Student: The target is the protein component of ribonuclease P from Bacteroidota: MAVAMQTFRKNERLCSATEIDRLFREGKTLFRHPLKLIWLPAAWEGPPVVKVIISVPKRNFRHAVSRNRIRRMIRECYRKNKWILSEGLGDQKCTLGLVFSGKEIPQYIKLEPIIIQLFRRLIQEHEKAAG

The starting binder is a nanobody, numbered sequentially along its chain rather than by an antibody scheme: QVQLVESGGGSVQAGGSLRLSCAASGTTYGIFAMGWFRQAPGKEREGVAALSDISGKTYYADSVKGRFTVSLDNAKNTVYLQMNSLKPEDTALYYCAAGDGKLEYWDDPKDYNYWGQGTQVTVSA

Modelled complex:
């Protein structure tokens, strides 16, 4: 199996306050415990295909170390599996939110299947809208 | 972790049709591609058709284009190969294969991690 480059560059991060607000107001939501995925079709010039924000609410994890640990896990799952979105979305770009909704620090091996299945669902919803 | 079971093989006259099925079971969430390969006696295994479960893109060997169609069930557990206008040179053992990564070379067996046992297709003149 050939492995695509597994990077996570600064331009792949959704940083615009306006676009983040729009994503959370207008985006479609998919849920698979302990992750919530929000996505909204978008347009911009050049790469990347996806701009992503990863959020771990303070409400369930008061210590920044714990939130950063969860955030790093989600980022690693994203980095490894984002090729799925690039392949499935084709020419369509989107903004993406990954929100951790669990109350316990997850195991990576249990988190990765969940993110893969959420990505598959996103692509299926995209294909239905296009088709 | 993933098991593939082919069915639908058999004997037909030239010009006939057969539909092969490949049922996948196990941890299928990580299967992103399905392919059909065939091997005739004395020949190397060759790619026949494949499908990306991610992009929906299909691939065919030149020798089967227009005659064979690969498709996937909505549940994504079963891939089909509809074989029409069969010719004696289509006679072979047909294998289903599944890949757990990005499909780089659809007709390269190394892109596929799981294989079925094979089902025989025999086309008589």
């Amino acid at each position: 199996m050939a492995v695509a480059m597994q990077t996570f560059r600064k331009n792949e991060r959704l940083c615009s306050a306006t676009e983040i607000d729009r994503l959370f107001r207008e985006g479609k939501t998919l849920f698979r415990h302990p992750l919530k995925l929000i996505w909204l079709p978008a347009a911009w010039e050049g790469p990347p295909v996806v701009k992503v924000i990863i959020s771990v609410p303070k409400r369930n994890f008061r210590h920044a170390v714990s939130r950063n640990r969860i955030r790093r896990m989600i980022r690693e799952c994203y980095r490894k599996n984002k090729w799925i979105l690039s392949e499935g979305l084709g020419d369509q770009k989107c903004t993406l939110g990954l929100v951790f909704s669990g109350k316990e620090i997850p195991q990576y091996i249990k988190l990765e299947p969940i993110i893969i299945q959420l990505f598959r669902r996103l692509i299926q919803e995209h294909e239905k809208a296009a088709g | 972790q993933v098991q593939l079971v082919e069915s639908g093989g058999g004997s037909v006259q030239a010009g006939g049709s057969l539909r092969l099925s490949c049922a996948a079971s196990g941890t299928t969430y990580g299967i992103f591609a399905m392919g059909w390969f065939r091997q005739a006696p004395g020949k190397e295994r060759e790619g026949v058709a494949a499908l990306s479960d991610i992009s929906g893109k299909t691939y065919y060997a030149d020798s089967v284009k227009g005659r064979f169609t690969v498709s996937l069930d909505n549940a994504k557990n079963t891939v089909y190969l509809q074989m029409n206008s069969l010719k004696p040179e289509d006679t072979a053992l047909y294998y289903c294969a599944a890949g757990d990564g990005k499909l780089e070379y659809w007709d390269d067996p190394k892109d596929y991690n799981y294989w079925g046992q094979g089902t025989q297709v025999t086309v008589s003149a």

What is the site like?

Tutor: It is mostly helical. One stretch of the target supplies Trp83, Ile84, Glu87 and Gly88, and another supplies Glu112, Pro113, Ile116, Gln117, Arg120 and Ile123, with Met1 and Val3 in a loop. The starting nanobody has no reliable placement on the target. All structures and outcomes here are predictions, plausible perhaps, but never measured.

Student: What does Ser55→Asn do in the binder's CDR2?

Tutor: It comes out behind the starting design in the prediction. A small hydroxyl side chain becomes a longer amide, but neither version docks convincingly, so contacts cannot explain the difference. The start remains our template, the best design so far and the one that receives the next edit.

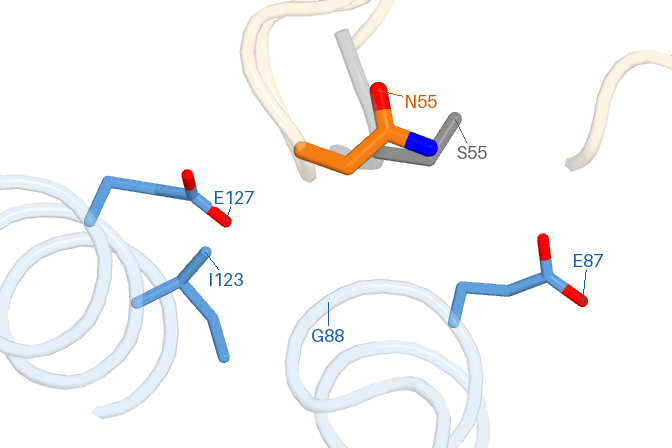
Binder edit Ser55→Asn, with the old side chain in gray, the new one in orange, and target residues Glu87, Gly88, Ile123 and Glu127 in blue. In every panel, a dashed line is a polar contact in that particular model; the text goes by what most predictions agree on, which may be fewer bonds.

Student: And Tyr29→Leu + Ser55→Asp, in CDR1 and CDR2?

Tutor: That design is a poorer predicted binder, so the template stays. It trades an aromatic ring for a branched aliphatic group and adds a negative charge. Its placement is still uncertain, and the effects of the two edits cannot be separated.

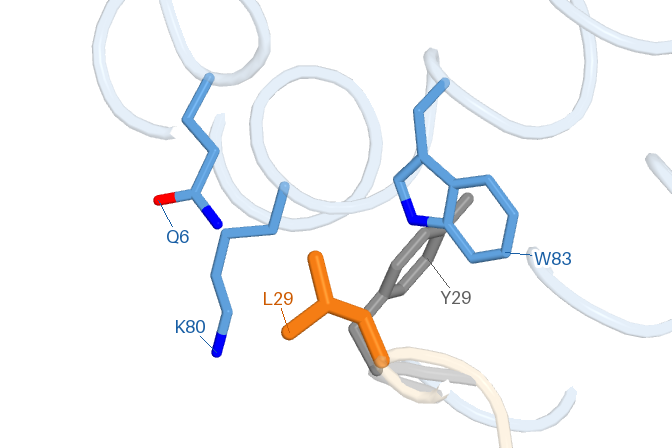
Tyr29→Leu, with the old binder laid onto the new pose and target residues Gln6, Lys80 and Trp83 drawn.

Student: What about Gly30→Lys in CDR1?

Tutor: Predicted affinity rises sharply, and this becomes the template. The nanobody now takes a definite position, although Lys30 only grazes the target's Arg120. So slight a contact hardly explains the gain. Glycine allows many backbone shapes, so replacing it may steady CDR1 and help its neighbors meet the target, but that is an inference.

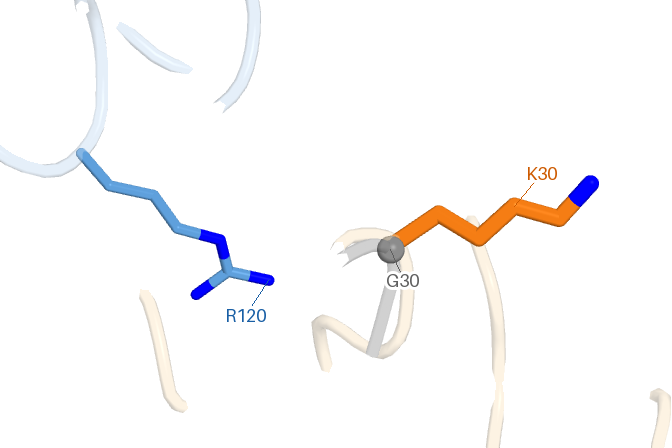
Gly30→Lys beside the target's Arg120.

Student: With Lys30 in place, how does Ser55→Asn fare?

Tutor: It comes out about level in the prediction and is not kept. Serine and asparagine alike only brush the target's Glu87, so the amide finds no substantial new interaction here.

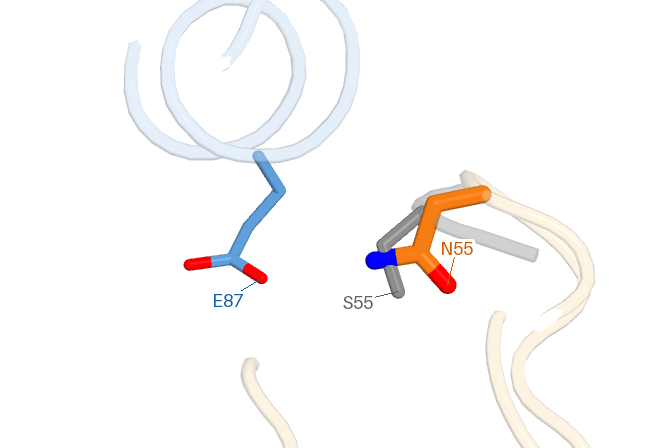
Ser55→Asn beside the target's Glu87.

Student: What happens with Phe32→Trp in CDR1?

Tutor: It is computed to be strongly unfavorable. In the template, Phe32 nestles against the target's Trp83, Ile84, Ile116 and Arg120, a largely nonpolar surface well suited to a phenyl ring. With tryptophan, the binder loses its defined placement. The larger indole presumably does not fit the same space.

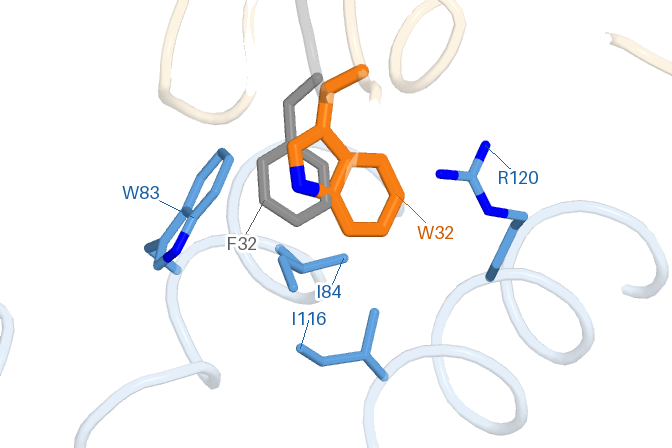
Phe32→Trp with target residues Trp83, Ile84, Ile116 and Arg120.

Student: And Ile31→Val, next door?

Tutor: Predicted affinity is essentially unchanged, and the template keeps Ile31. Both residues hydrogen-bond to the target's Arg120 through their backbone. Shortening the side chain by a carbon leaves that bond intact, which is probably why the edit matters little.

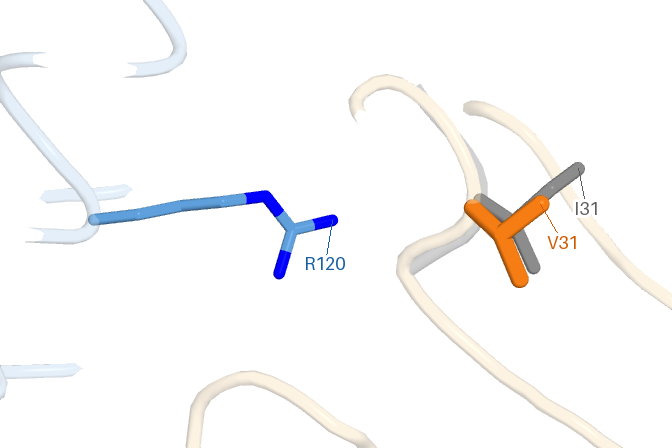
Ile31→Val with the target's Arg120.

Student: How about Thr28→Ser, also in CDR1?

Tutor: It is expected to bind about as well as the template and is not carried forward. Either side chain makes only glancing contact with the target's Arg120. Elsewhere, the salt bridge from the binder's Lys102 to the target's Glu87 disappears with no evident cost, which suggests that this pairing is not decisive.

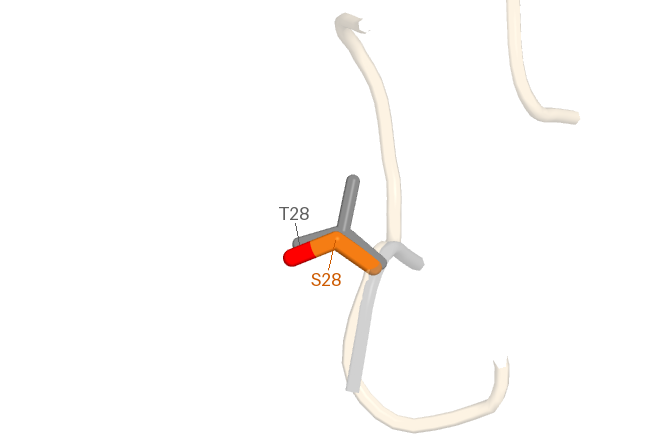
Thr28→Ser, with no target residue close enough to be drawn.

Student: What does Phe32→Asn give?

Tutor: A far poorer predicted binder. The ring's packing against the target's Trp83, Ile84, Ile116 and Arg120 gives way to an uncertain pose. Asparagine is short and polar, so it probably covers little of that surface and gains little in return for shedding water.

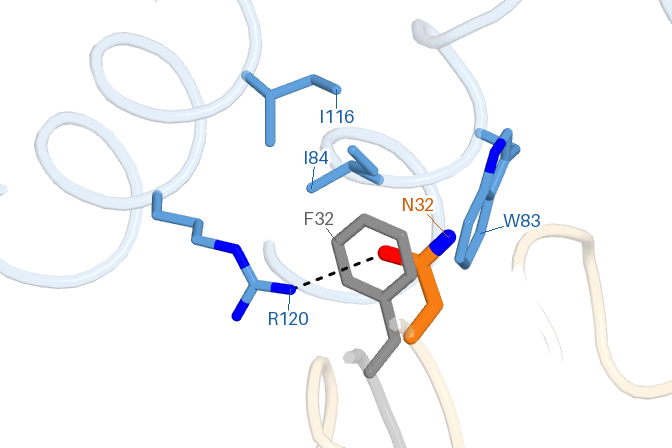
Phe32→Asn with target residues Trp83, Ile84, Ile116 and Arg120.

Student: And Tyr29→Glu?

Tutor: Predicted affinity falls steeply. The template's Tyr29 lies against the target's Pro113, Ile116 and Gln117, while its backbone hydrogen-bonds to Arg120. With glutamate, no dependable binding arrangement emerges. Glutamate has the same backbone, so the likely trouble is putting a charged group where a broad ring covered proline and isoleucine.

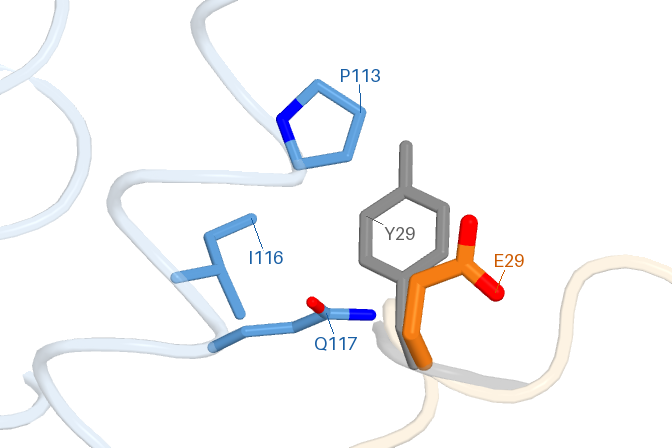
Tyr29→Glu with target residues Pro113, Ile116 and Gln117.

Student: What about Gly101→Ser in CDR3?

Tutor: It is computed to be roughly neutral, so Gly101 stays. Both residues just skim the target's Trp83. There appears to be room for a small side chain, but the hydroxyl picks up no new interaction with the target.

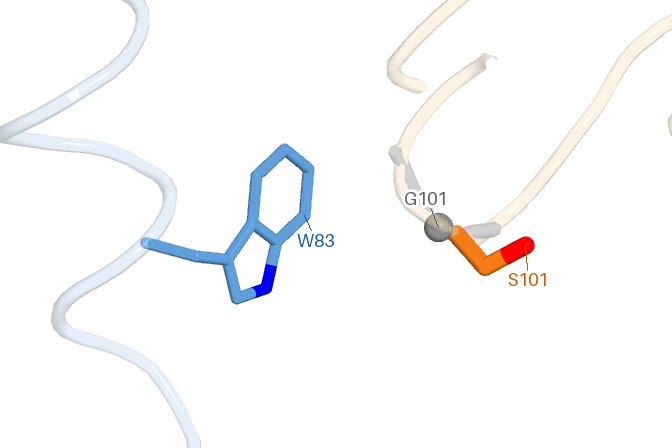
Gly101→Ser beside the target's Trp83.

Student: How does Phe32→Lys do?

Tutor: It comes out far behind in the prediction. Phenylalanine's fit against the target's Trp83, Ile84, Ile116 and Arg120 is gone, and the nanobody has no settled position. A flexible chain is probably a poor substitute for a flat ring, and its positive charge may be unwelcome so near Arg120.

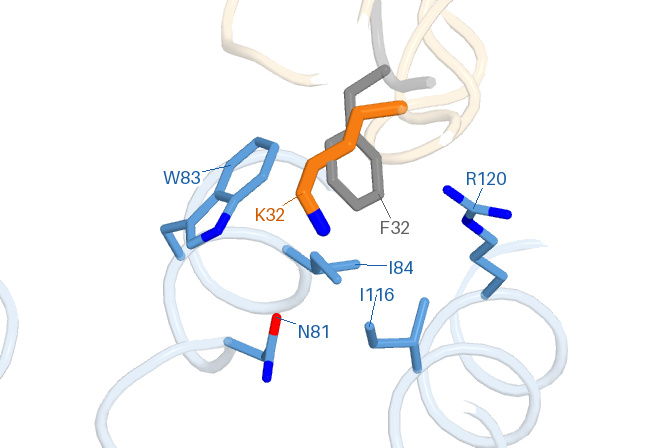
Phe32→Lys with target residues Asn81, Trp83, Ile84, Ile116 and Arg120.

Student: And Phe32→Gln?

Tutor: That design is expected to be a much weaker binder. Again, a well-defined contact with the target's hydrophobic patch is replaced by uncertain docking. Glutamine is uncharged and reaches farther than asparagine, so neutrality and length seem insufficient without the ring's shape and nonpolar face.

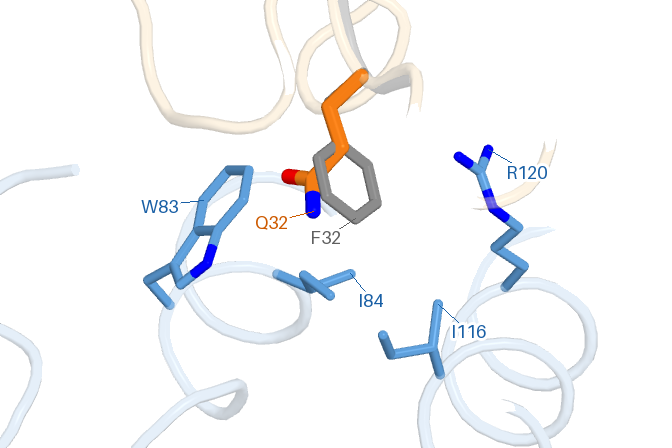
Phe32→Gln, with the variant laid onto the earlier design's pose and target residues Trp83, Ile84, Ile116 and Arg120 drawn.

Student: What does Asp53→Thr do in CDR2?

Tutor: It is computed to be favorable, and Thr53 joins Lys30 in the template. Asp53 forms a salt bridge with the target's Arg120, whereas Thr53 hydrogen-bonds to that arginine through both backbone and side chain. A carboxylate is costly to strip of water, so a neutral hydroxyl may satisfy Arg120 more cheaply. An opposite charge is not automatically the best partner.

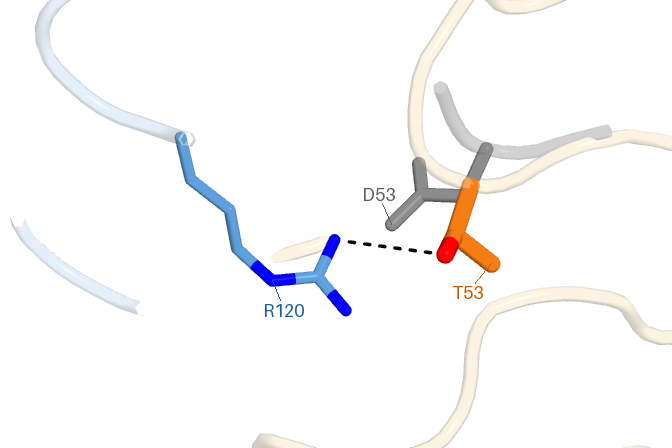
Asp53→Thr with the target's Arg120.

Student: What about Ser55→Asn + Tyr105→Arg, in CDR2 and CDR3?

Tutor: The pair comes out ahead in the prediction, and both edits enter the template. Where Ser55 scarcely reaches the target's Glu87, Asn55 hydrogen-bonds to its backbone. Binder position 105 has no lasting target contact as either tyrosine or arginine. The new bond is a tempting explanation, but Ser55→Asn alone brings no gain on the earlier templates. Thr53 might position the loop differently, or Arg105 might act indirectly, so neither edit can take the credit.

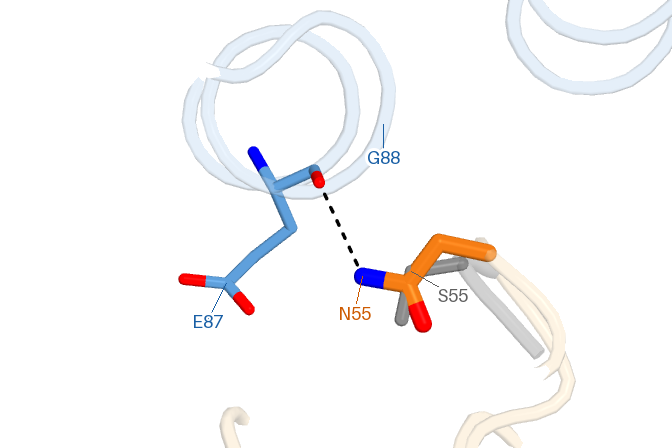
Ser55→Asn with target residues Glu87 and Gly88.

Student: And Phe32→Val on this template?

Tutor: Predicted affinity falls a long way, and Phe32 stays. Val32 still rests against the target's Trp83, but loses Ile84, Ile116 and Arg120. Valine is hydrophobic yet apparently too short to span the patch.

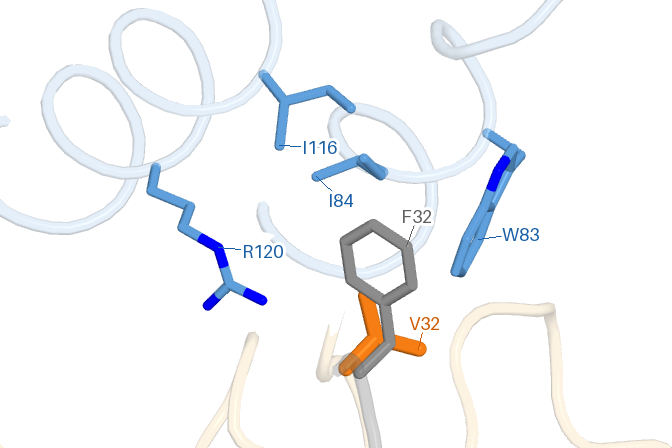
Phe32→Val with target residues Trp83, Ile84, Ile116 and Arg120.

Student: Which design is best overall?

Tutor: The one carrying Gly30→Lys + Asp53→Thr + Ser55→Asn + Tyr105→Arg. It is a far better predicted binder than the start, with a confidently modelled interface. Its sequence is: QVQLVESGGGSVQAGGSLRLSCAASGTTYKIFAMGWFRQAPGKEREGVAALSTINGKTYYADSVKGRFTVSLDNAKNTVYLQMNSLKPEDTALYYCAAGDGKLERWDDPKDYNYWGQGTQVTVSA

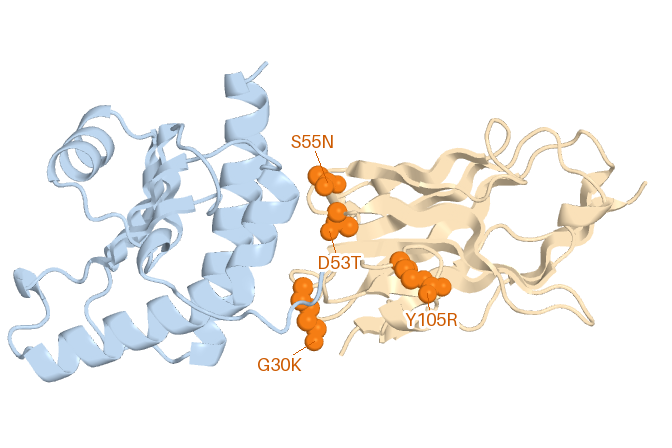
The whole final complex, with the target in pale blue, the binder in pale orange and the side chains that differ from the start as orange spheres.

Student: So what does this target want from a binder?

Tutor: The predictions favor aromatic packing from CDR1, with Phe32 across the target's Trp83, Ile84, Ile116 and Arg120, and Tyr29 on its Pro113 and Ile116. They also favor neutral hydrogen-bond partners around the target's Arg120: the backbones of binder residues 29, 31 and 53, and threonine in preference to aspartate at 53. At binder position 30, lysine is strongly preferred to glycine, perhaps for loop shape.

In the final model, the binder's Ile54 leans on the target's Trp83, Ile84 and Glu87, and the binder's Lys102 lies against the target's Val3 and Trp83 while pairing with Glu87. Neither is edited, so their best side chains remain open. The binder's Asn55 reaches the backbone of Glu87, but is favored only in the design that also has Thr53 and Arg105.

Conservative edits at binder positions 28, 31 and 101 make little predicted difference. What the predictions most discourage is glutamate at 29, and trading Phe32 for something bulkier, smaller, polar or charged.